A binder for this site on riboflavin kinase from Pseudomonadota faces a mixed chemical problem. Oily and aromatic side chains, many of them on loops, lie among exposed backbone groups and charges of both signs. The gains, losses and neutral effects described here, like the structures, are computed rather than measured.

Target sequence: MMTDTTRIELEGHVCPGRGEAAGFTSLEWVIVEFRKALGFIPWPGTFNLRMRGASWDRARRRLRATAGIPIAPRAGFCAAKCFGVHIAGHLTGAVVFPAMPDYPDDKFEIVAPLPIRETLGLQDGDLVNLSLDLATSARRGGLPA

Starting design, a 91-residue minibinder: SFEKDIDKFIEEFSNIDFKKLSEKEAYKKLYKEGEKLKKILDKYNYNIDPVLILSALFVLLYKAKRAKSKEELKKHVKEILKIVLEEEEEN

Predicted complex (target, then binder):
């Protein structure tokens, strides 16, 4: 059965990040670039998921082949691309897919306009459903009530 | 004036002691502050997306919990509002 090319449904398990993403996403030039690309200012840091399985392997290949929303490189920082995402059917954000040759094959990093873990009551190891939008106009509202 | 309304918002926001609020209380306070800021911006026809406004205030919550003084937080508020407004350098 052929899946819809504009949307990918995935699952991942919440995991810790490296702890330095919050400093990076708080830099003024980074905030400006994310505001331009995504239409929101990301909560500092990234929401991290560990991804695995055949469904993920196929999705990763599709994401690599898809243009996405670009984030320009700056001195010492590689380029990246983003895709809009709905997290747990509730919260809207963007997955950041770095252009790094040694980026882990099983890692997903998500930025959002608010703190995802706290907003959704999530802890390390929790299973989270995602809906990725591969369309080129991915800006969306979606803050919790 | 816009400048007076924004300066008042900056001063009042910078006086909130987010370190003493529970997470739930802080979120409720941020949503109220977002409504205040949205009303000011609408009054002066800035027409800023509520998502951008709230995201800016959530970043300011993060910075407020780490700020070492009211003056440092006030500086952060000014910086983030400049980004929200997309002020251009045309000098």
């Amino acid at each position: 059965m052929m899946t819809d090319t504009t949307r990918i449904e995935l699952e991942g398990h919440v995991c810790p990040g490296r702890g330095e993403a919050a400093g990076f996403t708080s830099l003024e030039w980074v905030i400006v670039e994310f505001r331009k690309a995504l239409g929101f200012i990301p909560w500092p840091g990234t929401f991290n998921l560990r991804m695995r399985g055949a469904s993920w392997d196929r999705a990763r290949r599709r994401l690599r082949a898809t243009a996405g929303i670009p984030i320009a490189p700056r001195a010492g920082f590689c380029a990246a691309k983003c895709f809009g995402v709905h997290i747990a059917g509730h919260l809207t954000g963007a997955v950041v897919f770095p252009a790094m040759p040694d980026y882990p094959d099983d890692k997903f990093e998500i930025v959002a306009p608010l703190p995802i873990r706290e907003t959704l009551g999530l802890q390390d190891g929790d299973l989270v459903n995602l809906s990725l939008d591969l369309a080129t106009s991915a800006r969306r509202g979606g803050l919790p009530a | 004036s816009f400048e007076k309304d924004i300066d008042k918002f900056i001063e009042e926001f910078s006086n909130i002691d987010f370190k003493k609020l529970s997470e739930k209380e802080a979120y409720k306070k941020l949503y109220k502050e977002g409504e205040k800021l949205k009303k000011i911006l609408d009054k002066y026809n800035y027409n800023i997306d509520p998502v951008l406004i709230l995201s800016a205030l959530f970043v300011l919550l993060y910075k407020a919990k780490r700020a070492k003084s009211k003056e440092e937080l006030k500086k952060h508020v000014k910086e983030i509002l400049k980004i929200v407004l997309e002020e251009e350098e045309e000098n």

At the outset, the binder's third helix lies along target Phe40, Ile41, Trp43 and Pro113. Its second helix approaches target Pro115 and Glu118, and its fourth meets target Val32 and Arg35. Every change is made in the binder, and each step is compared with the current lead, the best design so far.

Step 1. What do E23F in helix 2, V51Y in helix 3 and E90N near the C-terminus do to the starting design?

Result: Computed binding goes up, and all three are carried forward. Binder Glu23 sits near the like charge of target Glu118, whereas Phe23 packs against that residue and Pro115. Binder Val51 touches target Pro113; the larger Tyr51 also reaches Phe40 and Thr92, hydrogen bonding to the Thr92 backbone. Position 90 makes no lasting contact. Less repulsion and more packing could both contribute.

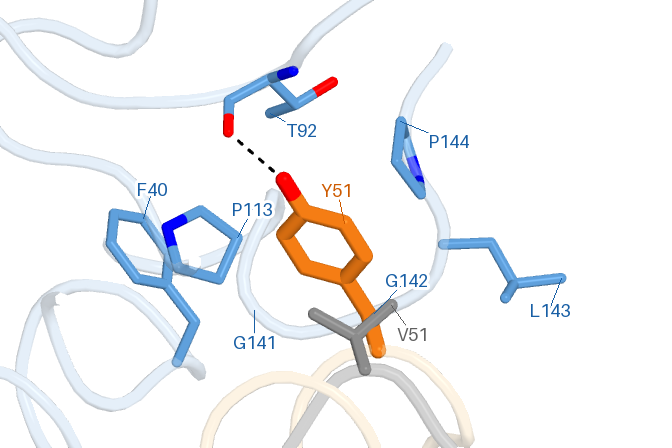
V51Y near target Phe40, Thr92 and Pro113, with the old side chain gray, the new one orange and target residues blue. Each close-up shows one of several predicted models, with close polar atoms joined by dashes; some don't hold up in repeat predictions, and the text doesn't count them.

Step 2. How does the design respond to D49E, in the loop before helix 3, with I83L in helix 4?

Result: The pair is predicted to be harmless but no improvement, so the current lead stays. Binder residue 49 shifts from target Gly142 to Arg140. Leu83 gives up isoleucine's packing on target Ile31, Val32 and Arg35 but keeps the backbone hydrogen bond to Arg35, which needs no particular side chain.

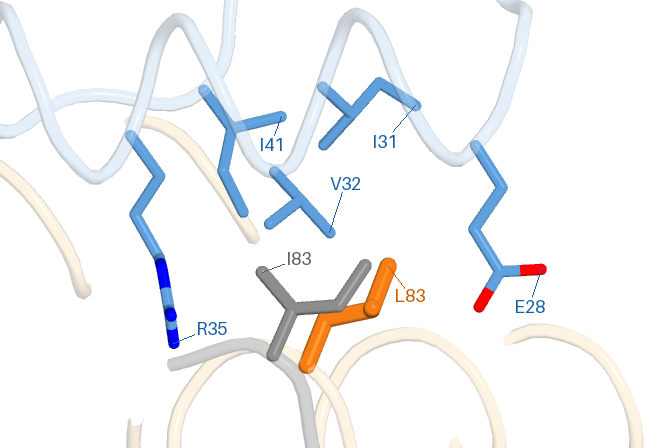
I83L beside target Ile31, Val32 and Arg35.

Step 3. What about D49W in that loop, together with V84D in helix 4?

Result: Computed binding goes down sharply, and neither is kept. In the current lead, binder Asp49 touches target Gly142, and the Val84 backbone hydrogen bonds to target Arg35. The variant cannot be placed reliably, so a bulky indole and a new charge both remain suspects.

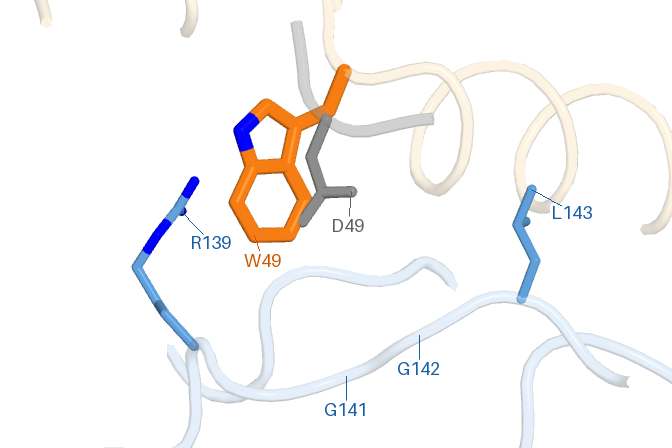
D49W near target Arg139, Gly141, Gly142 and Leu143.

Step 4. Suppose F23Q in helix 2 is paired with Y62K in helix 3. What follows?

Result: This is predicted to be very harmful and is discarded. Binder Phe23 covers target Pro115 and Glu118, while Tyr62 rests on target Trp43 and Pro44. Flexible polar chains probably replace those flat rings poorly, though no dependable arrangement emerges to show it.

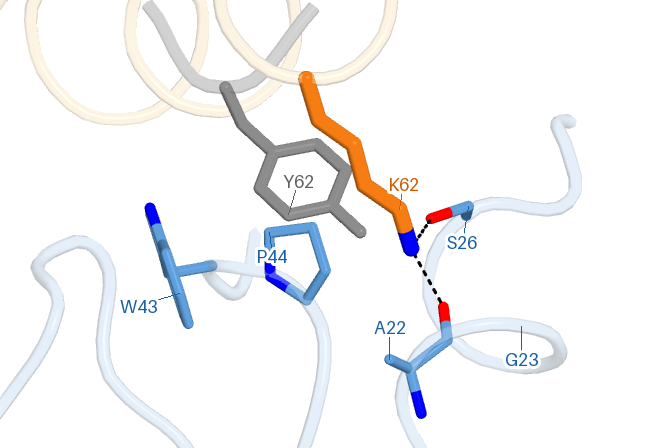
Y62K near target Ala22, Trp43 and Pro44.

Step 5. How do the neighbouring changes Y51L and L52F in helix 3 fare?

Result: Computed binding goes down, leaving the current lead in place. Binder Tyr51 spans target Phe40, Thr92 and Pro113, and Leu52 fits against target Arg35, Phe40 and Ile41. The variant's position is uncertain. Both replacements are hydrophobic, which suggests that shape or the tyrosine hydroxyl matters too.

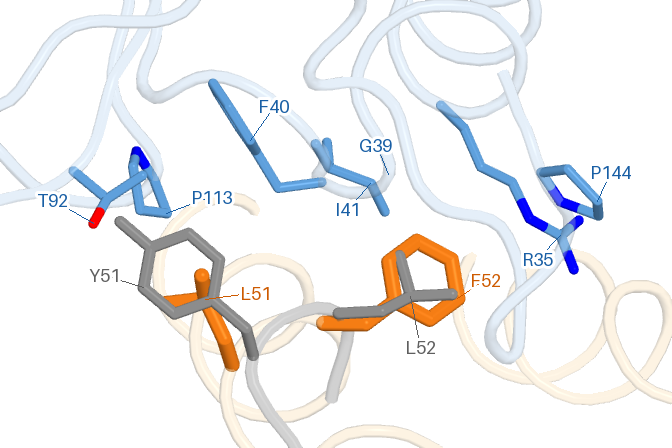
Y51L and L52F near target Arg35, Phe40, Ile41, Thr92 and Pro113.

Step 6. What comes of V59A in helix 3 and E88D in the C-terminal tail?

Result: Together they are predicted to be helpful, and both join the current lead. Binder Val59 packs on target Ile41, which Ala59 only brushes. Asp88 retains glutamate's salt bridge to target Arg35. These contacts do not explain the gain, although alanine generally suits a helix better than valine.

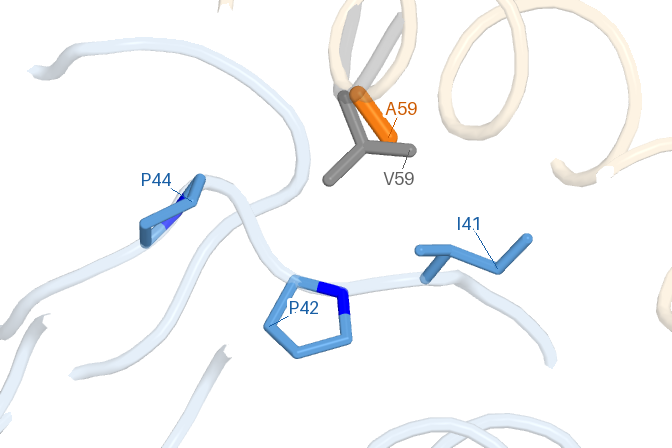
V59A beside target Ile41, Pro42 and Pro44.

Step 7. What is the effect of E79S and E86M, both in helix 4?

Result: Computed binding goes up, and both are adopted. Binder residue 79 has no persistent target contact in either form. Met86 keeps the backbone hydrogen bond that Glu86 makes to target Arg35 and adds packing on Val32 and Arg35. Methionine plausibly suits valine and arginine's hydrocarbon stem, though its effect is not isolated.

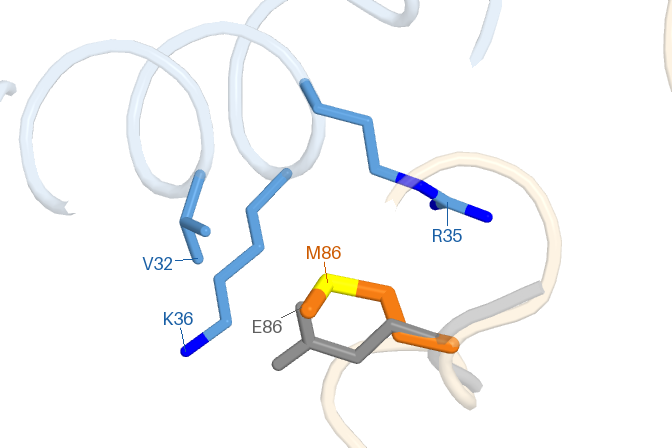
E86M beside target Val32, Arg35 and Lys36.

Step 8. What happens with S55M in helix 3 and D88A in the tail?

Result: A large fall in computed binding rules the pair out, and no trustworthy complex is found. Binder Ser55 nestles against target Phe40, Ile41 and Pro113, hydrogen bonding to the Ile41 backbone. Methionine is larger and lacks the hydroxyl, while Ala88 cannot form Asp88's salt bridge with target Arg35. Either could be responsible.

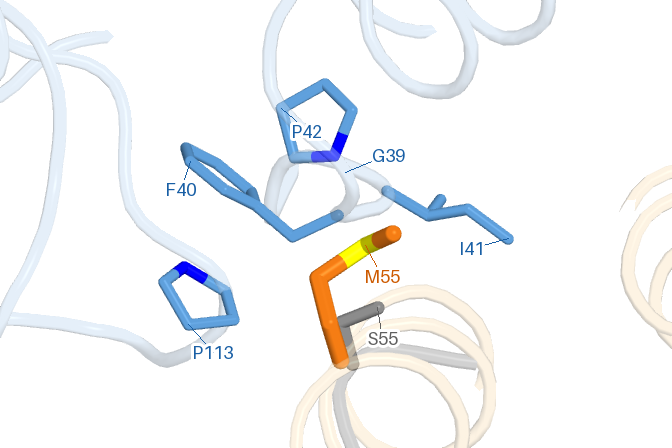
S55M near target Phe40, Ile41 and Pro113, with the variant overlaid on the earlier design's pose.

Step 9. And if S55M is combined with M86E in helix 4?

Result: This too is predicted to be very harmful and is dropped. The binder again has no reliable placement. Glu86 replaces the methionine that packs on target Val32 and Arg35, but earlier leads tolerated it. Suspicion therefore falls on Met55, which may not fit serine's niche beside target Ile41.

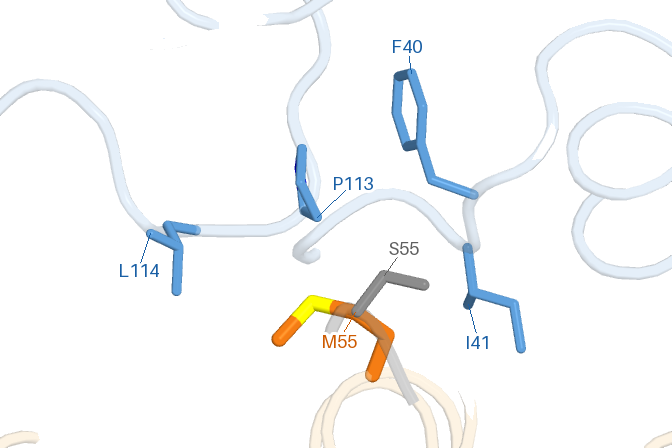
S55M near target Phe40, Ile41, Pro113 and Leu114.

Step 10. Where do L52D and L61W, both in helix 3, take the design?

Result: Computed binding goes down, so the current lead stands. Binder Asp52 gains a salt bridge with target Arg35 but loses leucine's packing on Phe40 and Ile41. Trp61 touches target Trp43, as Leu61 does. The charge pair may not repay the lost hydrophobic contact.

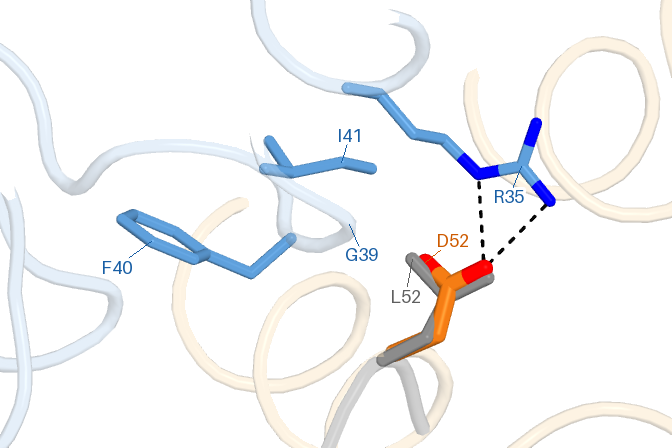
L52D beside target Arg35, Phe40 and Ile41.

Step 11. How do L52M and F58V in helix 3 work out with I80N in helix 4?

Result: The trio is predicted to be strongly harmful and is set aside. Binder Met52 preserves leucine's contacts and adds target Gly39. Val58 retains target Leu114 but loses phenylalanine's reach to Trp43 and Pro115. Residue 80 grazes target Ile41 either way, and binder Ser55 stops packing on it. Thinner coverage at 58 is one plausible cause.

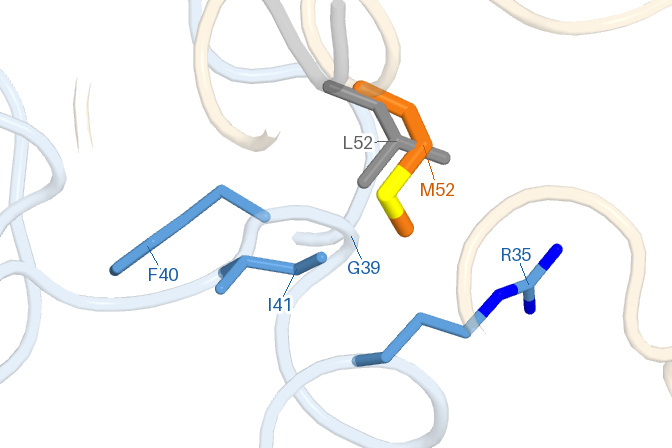
L52M beside target Arg35, Gly39, Phe40 and Ile41.

Step 12. What do Y51N and F58G in helix 3 bring?

Result: Computed binding goes down steeply, and both are rejected. Binder Asn51 holds none of tyrosine's contacts with target Phe40, Thr92 and Pro113. Gly58 only skims target Trp43 and Pro44, where phenylalanine covers Trp43, Leu114 and Pro115. The binder shifts position, probably because both hydrophobic supports are gone.

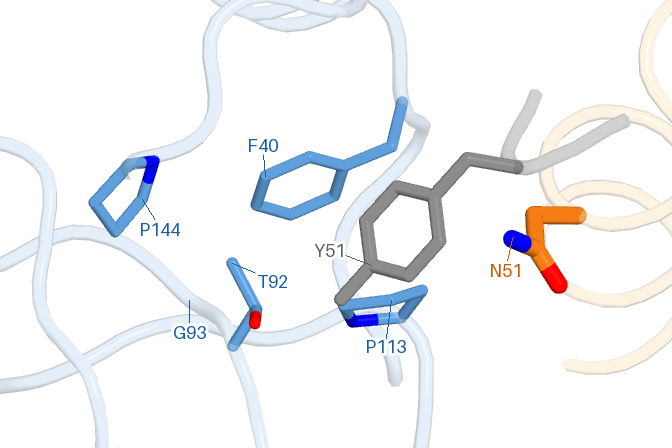
Y51N near target Phe40, Thr92 and Pro113.

Step 13. What is the outcome of A56S in helix 3 with V84P in helix 4?

Result: They are predicted to be very harmful, and the current lead remains. Binder residue 56 still lightly touches target Ile41, and 84 keeps its backbone hydrogen bond to target Arg35. Elsewhere, binder Phe58 loses target Trp43 and Pro115, and Ile83 loses target Ile31. Proline may distort its helix and disturb the wider fit.

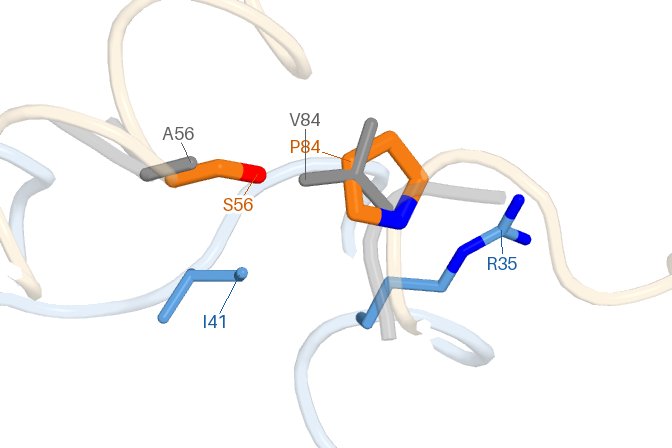
V84P and A56S near target Arg35 and Ile41.

Step 14. How does helix 3 take F58I and K65R?

Result: Computed binding goes up, making this the current lead. Binder Ile58 keeps target Trp43 and Leu114 while giving up Pro115. Arg65 forms a salt bridge to target Glu118, where Lys65 has no stable contact. Binder Tyr27 gains packing and a backbone hydrogen bond at target Pro144, and Tyr51 trades target Thr92 for Gly141. The new charge pair and the adjusted fit may share the credit.

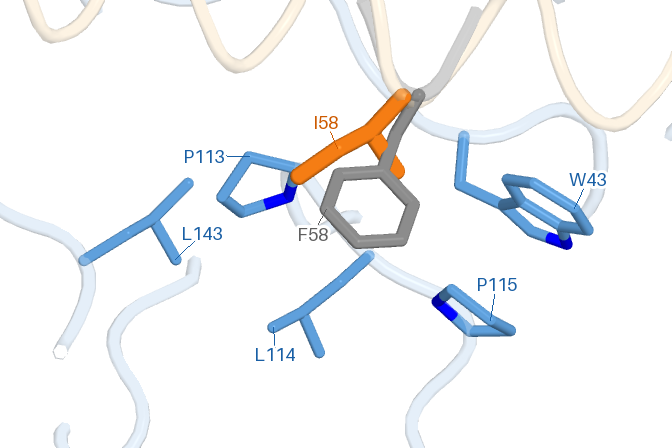
F58I beside target Trp43, Leu114 and Pro115.

Step 15. What results from A59V in helix 3 alongside V84Y in helix 4?

Result: Computed binding goes down a long way, so neither carries forward. Binder Ala59 sits lightly against target Ile41, Pro42 and Trp43, and the Val84 backbone bonds to target Arg35. The variant's geometry is unresolved. Since earlier leads carried Val59, crowding by Tyr84 is the likelier explanation.

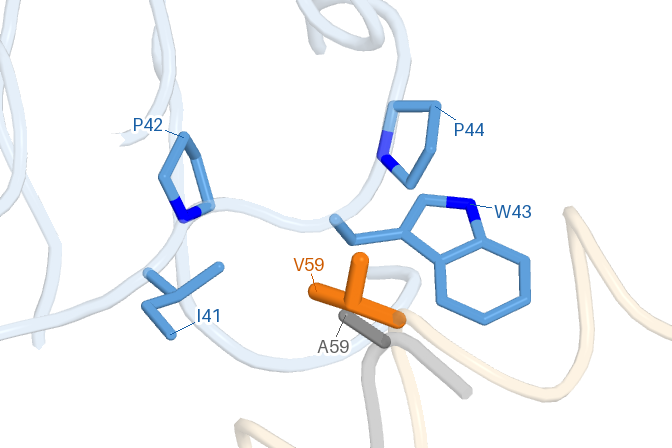
A59V near target Ile41, Pro42, Trp43 and Pro44.

Step 16. What do K63Q in helix 3 and E87F in helix 4 do?

Result: The combination is predicted to be harmful and is not retained. Binder residue 63 stays marginally in touch with target Ser26. Unlike Glu87, Phe87 packs on target Val32, Arg35 and Lys36, but binder Tyr51 loses target Phe40, Pro113 and Gly141. Contact gained at the edge seems to cost more valuable packing elsewhere.

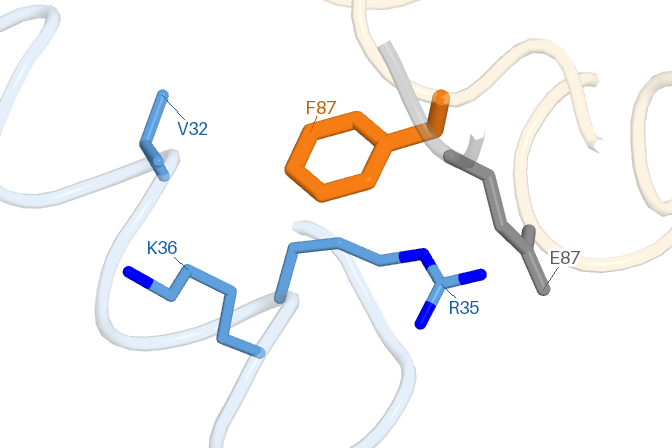
E87F beside target Val32, Arg35 and Lys36.

Step 17. How do F23H in helix 2 and R65Q in helix 3 compare with the current lead?

Result: Computed binding goes down heavily, and both are abandoned. Binder His23 loses phenylalanine's packing on target Pro115 and only grazes Glu118, while neutral Gln65 forfeits the salt bridge to Glu118. Binder Tyr27 and Tyr31 also release target Pro144 and Ala145, suggesting that this whole flank loosens.

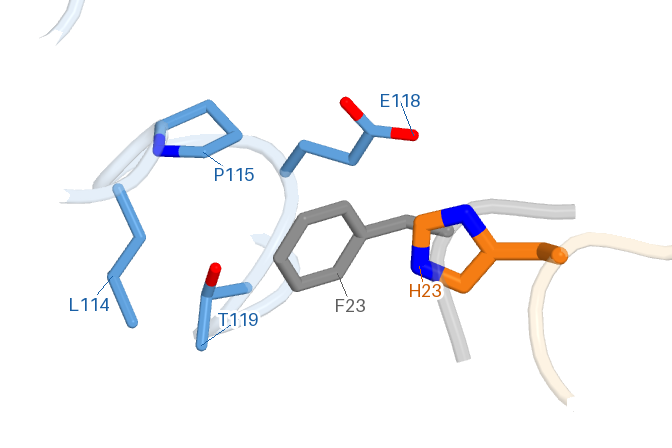
F23H near target Pro115, Glu118 and Thr119.

Step 18. What happens when Y51G in helix 3 accompanies I83Y and E87T in helix 4?

Result: The set is predicted to be severely harmful and is left behind, with no credible placement. Glycine removes the binder ring that covers target Phe40, Pro113 and Gly141 through Leu143. Tyrosine may crowd the space Ile83 fills against target Glu28, Ile31 and Val32. Binder Glu87 has no consistent contact to lose.

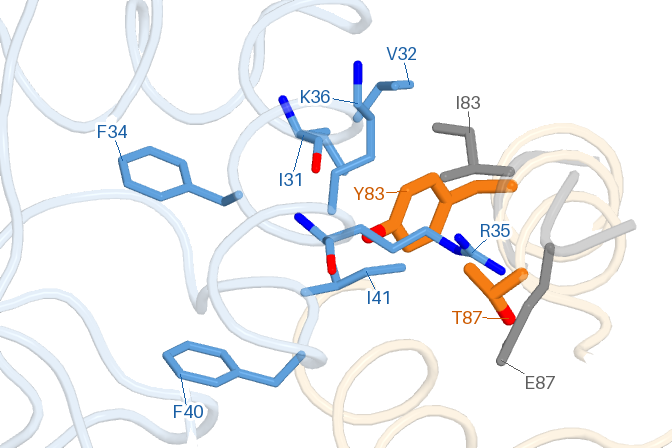
I83Y and E87T near target Ile31, Val32, Arg35 and Lys36, with the variant superimposed on the earlier design's pose.

The best design overall comes from step 14 and carries E23F, V51Y, F58I, V59A, K65R, E79S, E86M, E88D and E90N. Its computed binding is far better than the starting design's, and its interface is modelled with confidence.

Final sequence: SFEKDIDKFIEEFSNIDFKKLSFKEAYKKLYKEGEKLKKILDKYNYNIDPYLILSALIALLYKARRAKSKEELKKHVKSILKIVLMEDENN

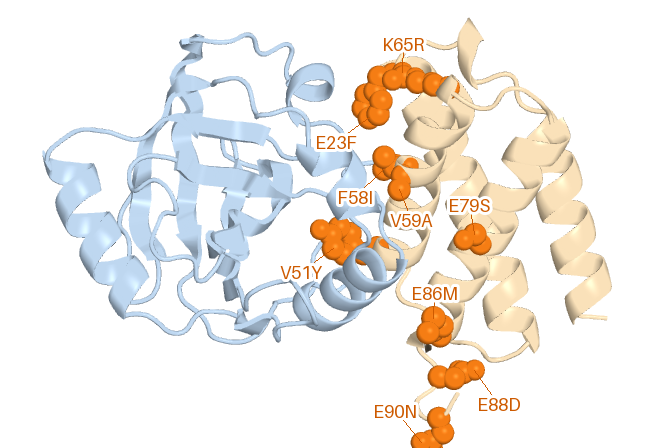
The whole final complex, with the target pale blue, the binder pale orange and side chains that differ from the start as orange spheres.

What does this target want from a binder? With the caution that changes were always tested in groups, the predictions favor a closely fitted hydrophobic face on helix 3. That means tyrosine at 51 against target Phe40 and Pro113, leucine at 52 against Phe40 and Ile41, and a small serine at 55 bonding to the Ile41 backbone. Isoleucine or phenylalanine at 58 and tyrosine at 62 cover target Trp43, with alanine favored at 59.

On one flank, the predictions favor binder Phe23 over target Pro115, Arg65 opposite target Glu118, and Tyr27 at target Pro144. On the other, they favor isoleucine or leucine at 83, valine at 84 and methionine at 86, combining packing around target Val32 with backbone hydrogen bonds to Arg35.

They argue against bulk at 55, very small residues at 51 or 58, polar replacements at 23, 52 or 62, and aspartate, proline or tyrosine at 84. A new salt bridge or edge contact appears to be a poor trade when it costs central packing.